Student: The target, the molybdopterin synthase sulfur carrier subunit from Secundilactobacillus, ends in a glycine, the tip of a Gly-Gly tail. How does an antibody Fv hold a site like that?

The target is: MGGMTMQLKVKLFAMLREQLGETVTLNLGDKATAEAVKPALIERFPAAKPILETARLAINQDFVSDEAMTLAPGDEVALIPPVSGG

The starting Fv is: VH: QVQLVQSGAEVKKPGASVKVSCKASGYDFRDSFLNWVRQAPGQGLEWMGWILPDFGFTNYAQKVQGRVTMTADTSTSTAYMDLRSLRSDDTAVYYCARNKYDRSSGYYIGLDVWGQGTTVTVSS VL: DIVMTQTPLSLSVTPGQPASISCKSSQSLVGYNGNDNLYWYLQKPGQPPQLLIYEASNRASGVPDRFSGSGSGTDFTLKISRVEAEDVGIYYCMQLDEDSYTFGQGTKVEIK

Co-folded model of the target and the binder:
């Protein structure tokens, strides 16, 4: 059953860190893509939905522009507040 | 008071490396991007890259990609820019500058505080 | 990469007279939330740059109201309603996004 899920640590900054903590661990399917991260966080923390929706996802030192990117165990994941205008 | 204080001037020979430090105070170092911008004598400003401390997330300008490493030590609130394989056209003033996280808007809003600059001279 | 083009590159102004600087980007700077990722900086002689205008039209803290920014999309303008001796220096526009930053070439403003 370990191959059915993976743990992903998501590092949080600024207001998300204050509300949700420095790191949140998600359990995702072992073939999950980047697009699964925000919905999983919103499901656990529905009150943070507005902030989570505006944050930018970064994986392994890259902002995610294609949400179909496949996740792997040990990926370094962060949610980063948006830049002005973006 | 927010402050960025940089290390002193450096004189280097071609092929050497230089490491410039930038010590931050007066804000949460973990929450703001720290940028490096250089300015060759008589020239405009050239962005070199940024780091988000604590995560180690970096992005480098293509012109210096492969020669630059940006790091941060959150325990000392100090960022470092290491430029390798120096050439004479790397002679410049090197600035650190923060991209401020603005809590009221929830956005990063630009390079609001700059260090004093570090002059790096590369000559034979 | 986004190219930022400033005009003029040099400007000589009689004290108390207005000045205007144009900045054009090679592509739209409007973010998905409708704000423009356009910034103006002043670098006074011998000093690091200082932020004047963020998001095209907002003055940074402590910036006198004689400075104003306008424009949207690809065309932006910085205006100084009455140039003072302390306004001498090089003015830069800059675009900022999550991936990279680009400065214009700079506009030198001096008093004649």
């Amino acid at each position: 059953m370990g191959g059915m899920t993976m743990q992903l640590k998501v590092k949080l900054f600024a207001m998300l860190r204050e509300q949700l903590g420095e790191t949140v661990t998600l359990n995702l399917g072992d073939k999950a893509t980047a697009e699964a991260v925000k919905p999983a966080l919103i499901e656990r923390f529905p009150a943070a939905k507005p902030i989570l929706e505006t944050a930018r996802l970064a994986i392994n030192q890259d902002f995610v522009s294609d949400e179909a990117m496949t996740l792997a165990p040990g990926d370094e994941v962060a949610l980063i507040p948006p830049v002005s205008g973006g | 008071q927010v402050q960025l204080v940089q290390s002193g001037a450096e004189v280097k020979k071609p092929g050497a490396s230089v490491k410039v430090s930038c010590k931050a105070s007066g804000y949460d170092f973990r929450d703001s991007f720290l940028n490096w911008v250089r300015q060759a004598p008589g020239q405009g400003l050239e962005w070199m890259g940024w780091i988000l401390p604590d995560f180690g997330f970096t992005n480098y300008a293509q012109k210096v990609q492969g020669r630059v490493t940006m790091t941060a030590d959150t325990s000392t609130s100090t960022a470092y820019m290491d430029l390798r394989s120096l050439r004479s056209d790397d002679t410049a003033v090197y600035y650190c500058a923060r991209n401020k996280y603005d809590r009221s808007s929830g956005y990063y809003i630009g390079l609001d505080v700059w260090g004093q600059g570090t002059t790096v001279t590369v000559s034979s | 990469d986004i190219v930022m083009t400033q005009t003029p590159l040099s400007l000589s102004v009689t004290p108390g007279q207005p000045a205007s600087i144009s900045c054009k980007s090679s592509q739209s700077l409007v973010g998905y939330n409708g704000n423009d990722n356009l910034y103006w900086y002043l670098q006074k002689p011998g000093q690091p740059p200082q932020l004047l205008i963020y998001e095209a039209s907002n003055r940074a803290s402590g910036v006198p109201d004689r400075f104003s920014g306008s424009g949207s999309g690809t065309d932006f303008t910085l205006k100084i309603s009455r140039v003072e001796a302390e306004d001498v220096g090089i003015y830069y526009c800059m675009q900022l996004d999550e991936d990279s930053y680009t400065f214009g070439q700079g506009t030198k403003v001096e008093i004649k």

Tutor: Light-chain CDR-L1 meets the tail, while the heavy chain covers a neighbouring hydrophobic patch edged with charges. Every structure and binding outcome here is predicted, not measured. Numbering runs sequentially along each chain, and residues given without a chain belong to the target.

Student: The first round combines heavy-chain F57Y and G106K. Heavy-chain Phe57 lies against Gln61, Asp62, Phe63 and Ile80, and heavy-chain Gly106 grazes Pro81 and Pro82. Briefly, what happens to binding?

Tutor: It is predicted to suffer, so the start remains the working design. The pose shifts, the tyrosine sits on Ala58, Phe63 and Ile80, and the lysine finds no steady partner. Either swap could be responsible.

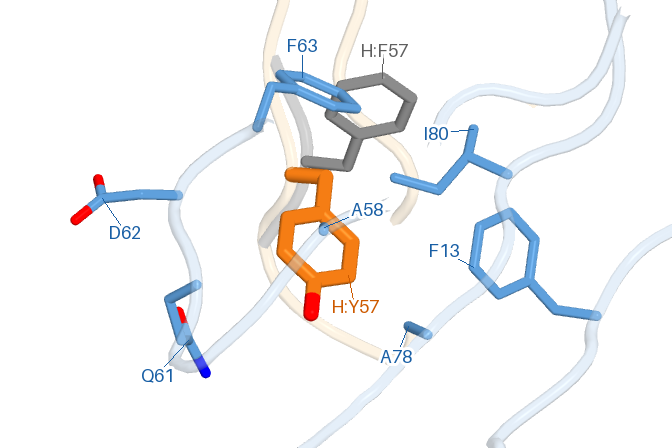
Heavy-chain F57Y near Ala58, Phe63 and Ile80, with the old binder laid onto the new pose (old side chain gray, new orange, target blue). Each close-up shows one of several predicted models, with close polar atoms joined by dashes; the text counts only contacts that most of the models share.

Student: Heavy-chain Arg30 touches Arg17 and pairs with Glu22, heavy-chain Phe33 rests on Ile80, and heavy-chain Tyr101 on Ala14 and Pro81. Do R30Y, F33L and Y101K together weaken the interaction?

Tutor: Yes, severely in the prediction, which finds no reliable binding arrangement. Removing a salt bridge and aromatic packing while bringing charge to a nonpolar spot is plausibly too much.

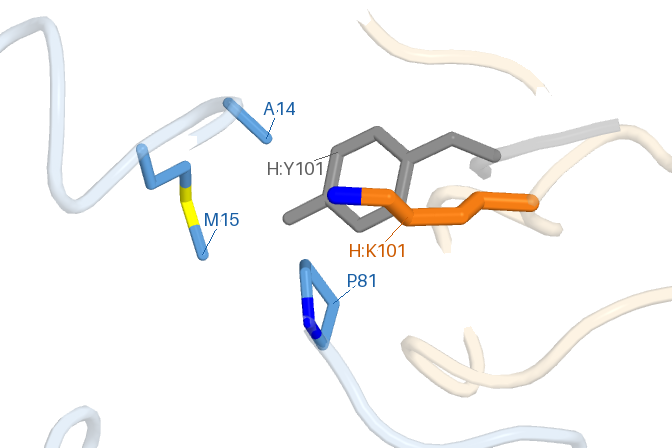
Heavy-chain Y101K near Ala14, Met15 and Pro81, laid onto the earlier pose.

Student: Heavy-chain Phe55 covers Phe13, Glu76, Val77 and Ala78, and heavy-chain Phe57 covers Gln61 to Phe63 and Ile80. Would F55K with F57S bind better or worse?

Tutor: Far worse, by prediction, with no trustworthy pose. Lysine and serine probably cannot replace the rings on this largely hydrophobic face.

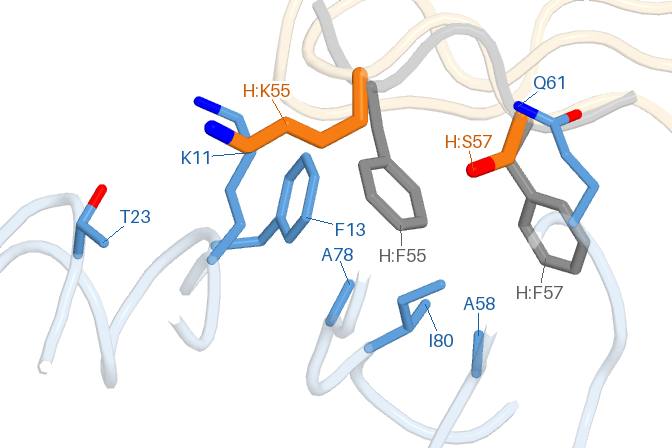
Heavy-chain F55K and F57S near Phe13, Ala78 and Ile80, laid onto the earlier pose.

Student: Heavy-chain Tyr107 lies along Pro82, Val83 and Ser84. Is Y107W enhancing, neutral or detrimental?

Tutor: Enhancing, as computed, and it enters the working design. Tryptophan rests on Gly85, where a broad ring may suit the exposed backbone. Heavy-chain Phe33 and Trp50 gain packing on Val83, apparently outweighing the loss of heavy-chain Asp28's salt bridge to Arg17 and heavy-chain Asp31's hold on Ala14.

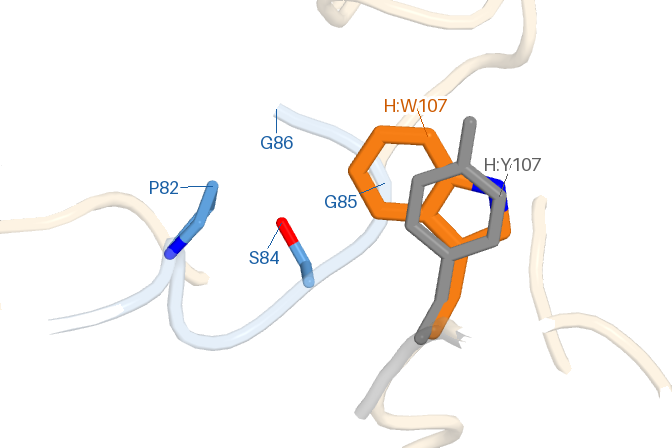
Heavy-chain Y107W beside Pro82, Ser84 and Gly85, with the old binder laid onto the new pose.

Student: Heavy-chain Phe55 now covers Phe13, Glu76 and Ala78, and light-chain Asn33 bonds backbone to backbone with Gly85. What is your estimate for heavy-chain F55L with light-chain N33M?

Tutor: It likely impairs binding, and greatly. Leucine keeps only Phe13, and methionine touches Gly86 without the backbone bond. Leucine may be too small for that surface, though both losses could count.

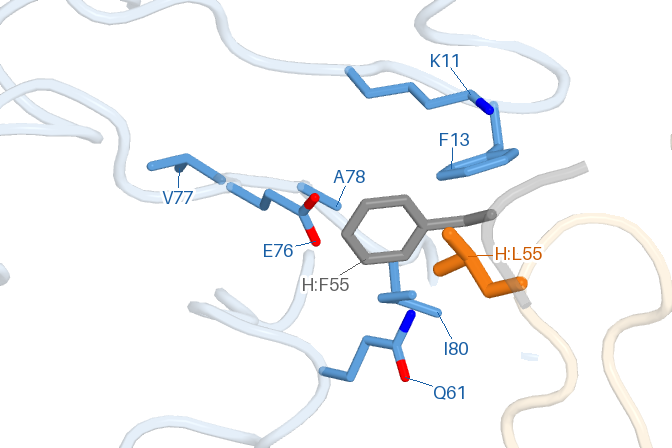
Heavy-chain F55L among Phe13, Glu76 and Ala78.

Student: Heavy-chain Phe57 spans Ala58, Gln61 to Phe63 and Ile80, and light-chain Leu96 touches Val83 and Ser84. Can heavy-chain F57W with light-chain L96I be regarded as beneficial?

Tutor: No, it is predicted to be very detrimental, and no dependable pose emerges. Tryptophan may be too bulky, or isoleucine's branching may fit poorly.

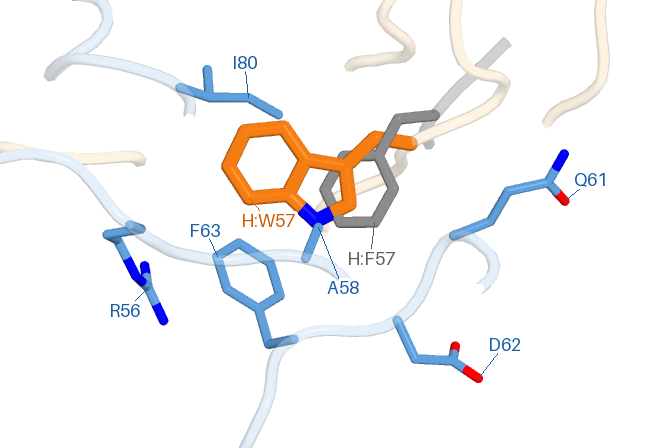
Heavy-chain F57W near Gln61, Phe63 and Ile80.

Student: Light-chain Asn37 hydrogen-bonds to Ser84, light-chain Glu55 brushes Gly85, and light-chain Leu96 touches Val83 and Ser84. Briefly, N37L, E55D and L96N?

Tutor: Predicted binding falls sharply. The leucine still touches Ser84 but cannot bond through its side chain, the aspartate stays marginal, and the asparagine loses Val83. Polar and nonpolar groups seem to have traded places unfavorably.

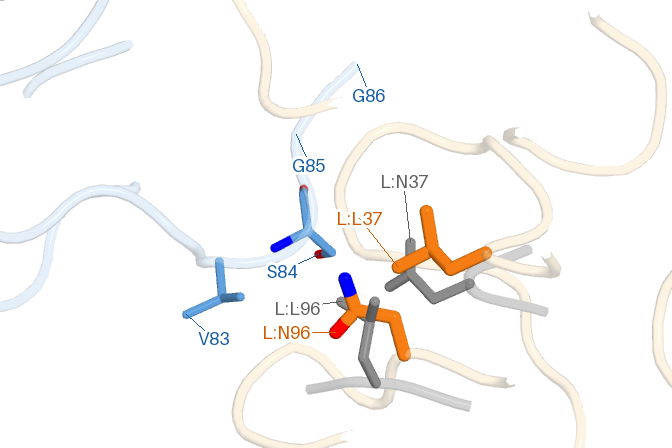
Light-chain N37L and L96N along Val83 to Gly86.

Student: Heavy-chain Gly56 skims Gln61, heavy-chain Tyr108 covers Ala14, Pro81 and Val83, and light-chain Asp99 pairs with Arg56. Do heavy-chain G56S and Y108L with light-chain D99E weaken the interaction?

Tutor: Yes, the modelled interaction weakens. Serine adds little, leucine retains only Val83, and glutamate drops the salt bridge. Spanning Ala14 and Pro81 may take a ring.

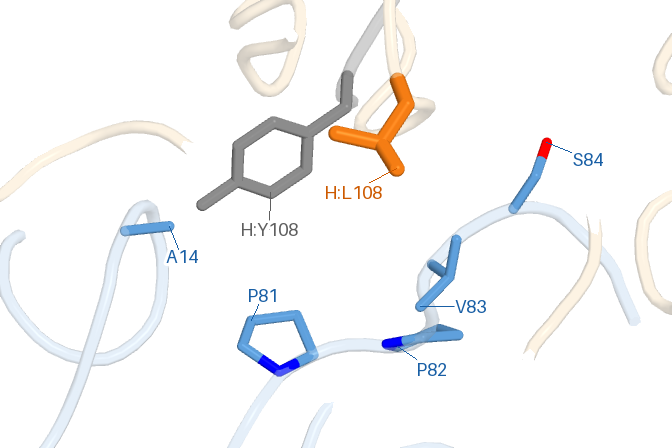
Heavy-chain Y108L near Ala14, Pro81 and Val83.

Student: Heavy-chain Phe57 still spans Ala58, Gln61 to Phe63 and Ile80, and light-chain Asn33 holds Gly85. Would heavy-chain F57V with light-chain N33S bind better or worse?

Tutor: Better, in the prediction, and both are carried forward. Valine keeps Gln61, Phe63 and Ile80, heavy-chain Phe55 picks up Ala58, and serine hydrogen-bonds to the backbone of Gly86. A compact hydrophobe may leave its neighbours room while serine secures the tail, but the credit cannot be divided.

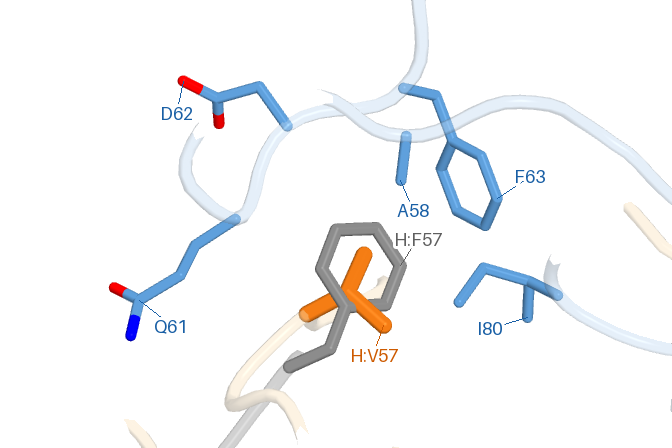
Heavy-chain F57V against Gln61, Phe63 and Ile80.

Student: Heavy-chain Asp54 touches Phe13 and pairs with Lys11 and Arg17, while heavy-chain Asn99 bonds to Val83's backbone. How would you classify D54K with N99D?

Tutor: Strongly detrimental, as modelled. Lysine reaches Glu22 but sits near the positive Arg17, and aspartate loses the Val83 bond. Repulsion and the missing bond probably both cost.

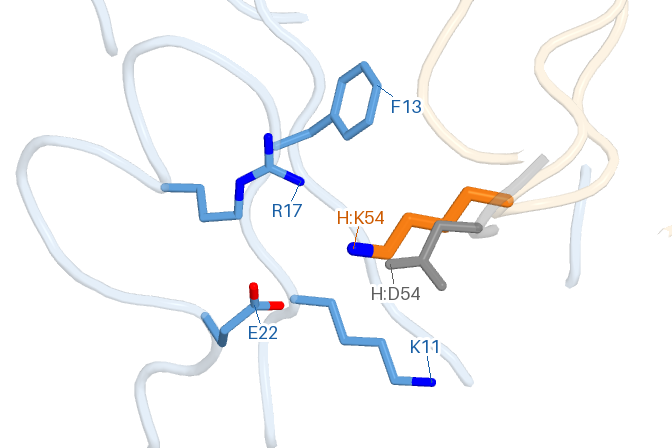
Heavy-chain D54K among Lys11, Phe13, Arg17 and Glu22.

Student: Heavy-chain Arg30 pairs with Glu22, heavy-chain Trp107 covers Pro82, Gly85 and Gly86, and light-chain Leu96 touches Val83 and Ser84. Your estimate for heavy-chain R30N and W107K with light-chain L96E?

Tutor: It likely impairs binding. Glutamate adds a hydrogen bond to Ser84, but asparagine gives up Glu22 and lysine makes no lasting contact. The tail may need a flat ring to lie against.

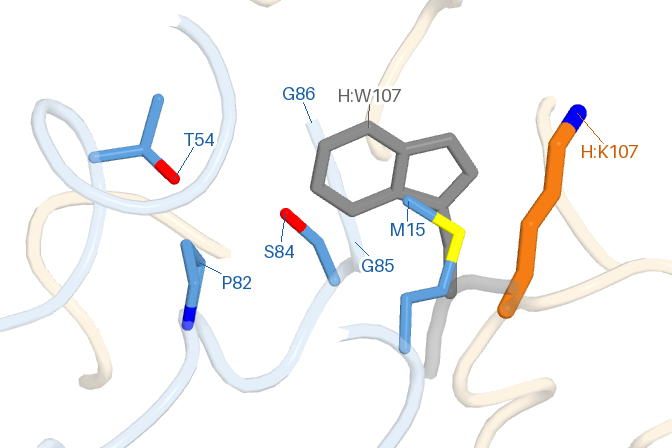
Heavy-chain W107K near Pro82, Gly85 and Gly86.

Student: Heavy-chain Gly106 only grazes Met15. Is G106A beneficial?

Tutor: No, the computed effect is detrimental. Alanine grazes Met15 too, so local contacts do not explain it. Heavy-chain Phe33 loses Pro81 and heavy-chain Trp50 loses Val83, suggesting that glycine permits a useful loop shape.

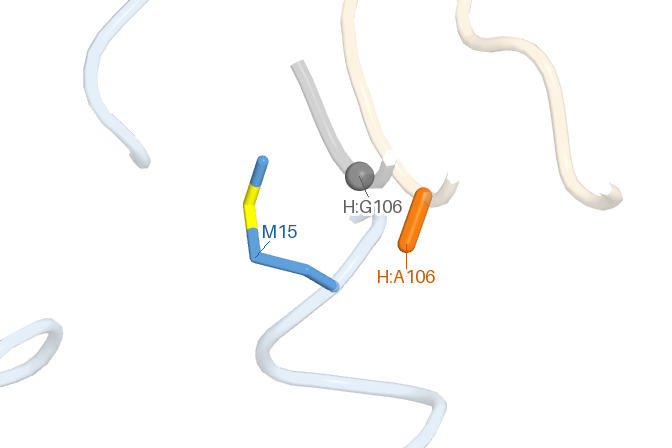
Heavy-chain G106A beside Met15.

Student: Heavy-chain Asp54 pairs with Lys11 and Arg17, heavy-chain Trp107 covers Pro82 and the terminal glycines, and heavy-chain Tyr108 touches Ala14 and Pro81 and bonds to Gly85's backbone. Briefly, D54G, W107Y and Y108F?

Tutor: Predicted binding improves, and all three join the working design. Glycine surrenders the salt bridges, tyrosine keeps Gly85 and Gly86, and phenylalanine covers Ala14, Met15, Pro81 and Val83. Heavy-chain Asp31 also bonds to Ala14 again. Shedding the hydroxyl may suit that nonpolar hollow, though no swap is isolated; tryptophan's earlier advantage came in a different setting.

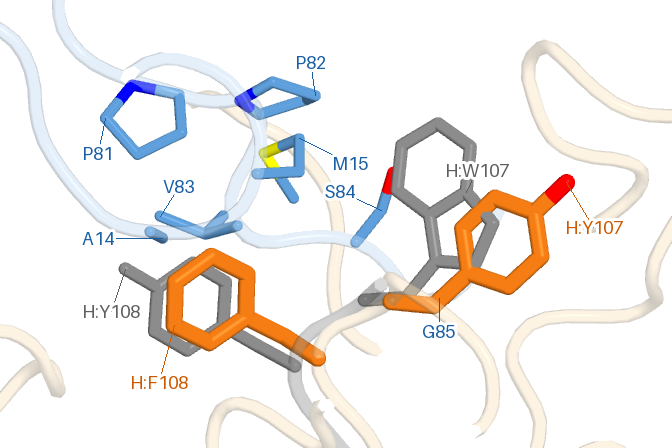
Heavy-chain Y108F and W107Y near Ala14, Met15, Pro81, Val83 and Gly85.

Student: Heavy-chain Asp31 bonds to Ala14's backbone and pairs with Arg17. Does D31G weaken the interaction?

Tutor: Yes, the predicted loss is large. Glycine makes a backbone bond with Ala14, but the salt bridge disappears. With heavy-chain Asp54 already gone, this acid was probably Arg17's essential partner.

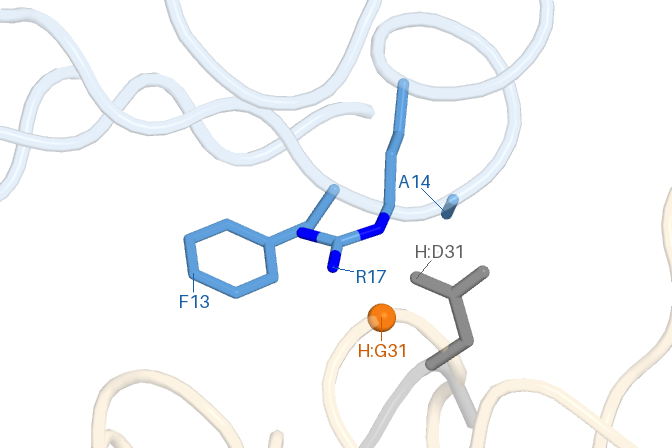
Heavy-chain D31G near Phe13, Ala14 and Arg17.

Student: Light-chain Tyr39 has only a glancing contact with Gly85. Would Y39W bind better or worse?

Tutor: Worse, as computed. Tryptophan finds no steady contact, and light-chain Gly34 and Asn35 lose hydrogen bonds to the tail. The extra bulk may disturb CDR-L1.

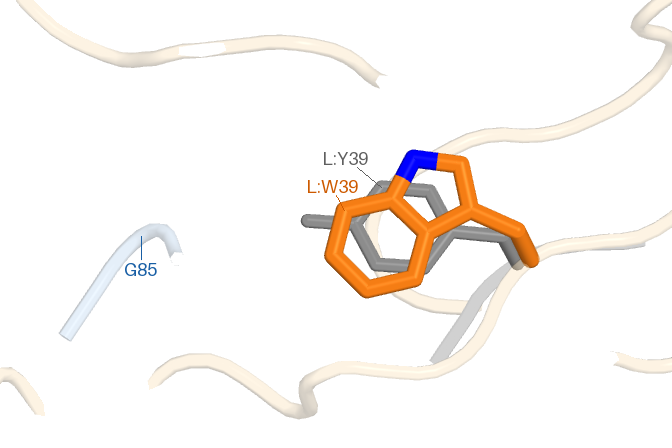
Light-chain Y39W near Gly85.

Student: Light-chain Ser33 bonds to Gly86, and light-chain Asn37 touches Ser84 and bonds to Gly85's backbone. How would you classify S33N with N37L?

Tutor: Detrimental, by prediction. Asparagine hardly reaches the glycines, leucine keeps only Ser84, and light-chain Tyr32 and Gly34 lose their bonds to Gly86. The hydrogen bonds around the tail seem to depend on one another.

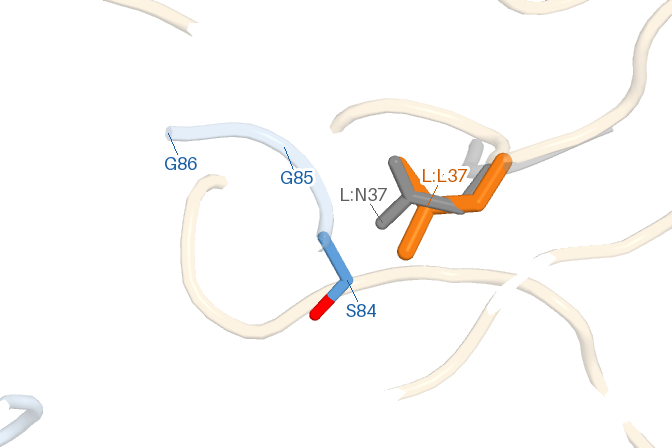
Light-chain N37L beside Ser84, Gly85 and Gly86.

Student: Heavy-chain Tyr101 covers Ala14 and Met15 and bonds to Glu18, which heavy-chain Arg103 also pairs with. Light-chain Tyr32 touches Thr54, Pro82 and Gly86. Your estimate for heavy-chain Y101W and R103Y with light-chain Y32F?

Tutor: It likely impairs binding. Tryptophan keeps Ala14 and Met15, and phenylalanine trades Pro82 for Gly85. Glu18 loses both its hydrogen bond and its salt bridge, which the new tyrosine's packing probably cannot replace.

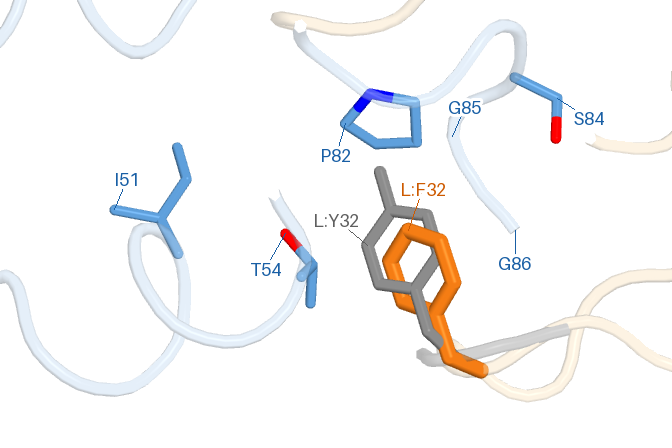
Light-chain Y32F near Thr54, Pro82, Gly85 and Gly86.

Student: Which design comes out best overall?

Tutor: The one carrying heavy-chain D54G, F57V and Y108F with light-chain N33S, with heavy-chain Tyr107 restored. It is predicted to bind far better than the start, and its modelled interface is confident.

Its sequence is: VH: QVQLVQSGAEVKKPGASVKVSCKASGYDFRDSFLNWVRQAPGQGLEWMGWILPGFGVTNYAQKVQGRVTMTADTSTSTAYMDLRSLRSDDTAVYYCARNKYDRSSGYFIGLDVWGQGTTVTVSS VL: DIVMTQTPLSLSVTPGQPASISCKSSQSLVGYSGNDNLYWYLQKPGQPPQLLIYEASNRASGVPDRFSGSGSGTDFTLKISRVEAEDVGIYYCMQLDEDSYTFGQGTKVEIK

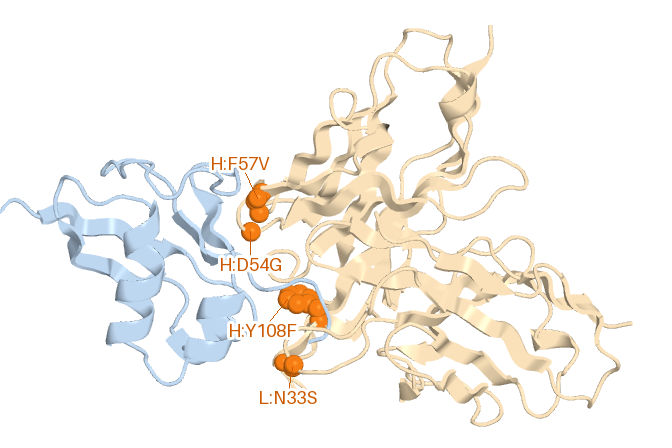
The whole final complex, target pale blue and binder pale orange, with side chains that differ from the start as orange spheres.

Student: So what does this target want from a binder?

Tutor: The predictions favor hydrophobic cover in the middle: heavy-chain Phe55 over Phe13 and Ala78, compact heavy-chain Val57 by Phe63 and Ile80, and heavy-chain Phe33 and Phe108 around Pro81 and Val83. At the rim, they favor heavy-chain Asp31 for Arg17, heavy-chain Arg30 for Glu22, and heavy-chain Tyr101 and Arg103 for Glu18. For the tail, they favor a ring at heavy-chain 107 and small polar residues, light-chain Ser33 and Asn37, bonding to its backbone.

They disfavor losing heavy-chain Asp31 or Gly106 and enlarging light-chain Tyr39, each shown by a lone swap. Less certainly, since the swaps came in groups, they disfavor lysine near Arg17 or in place of the aromatic contacts, larger rings at heavy-chain 57, and leucine at heavy-chain 55, heavy-chain 108 or light-chain 37.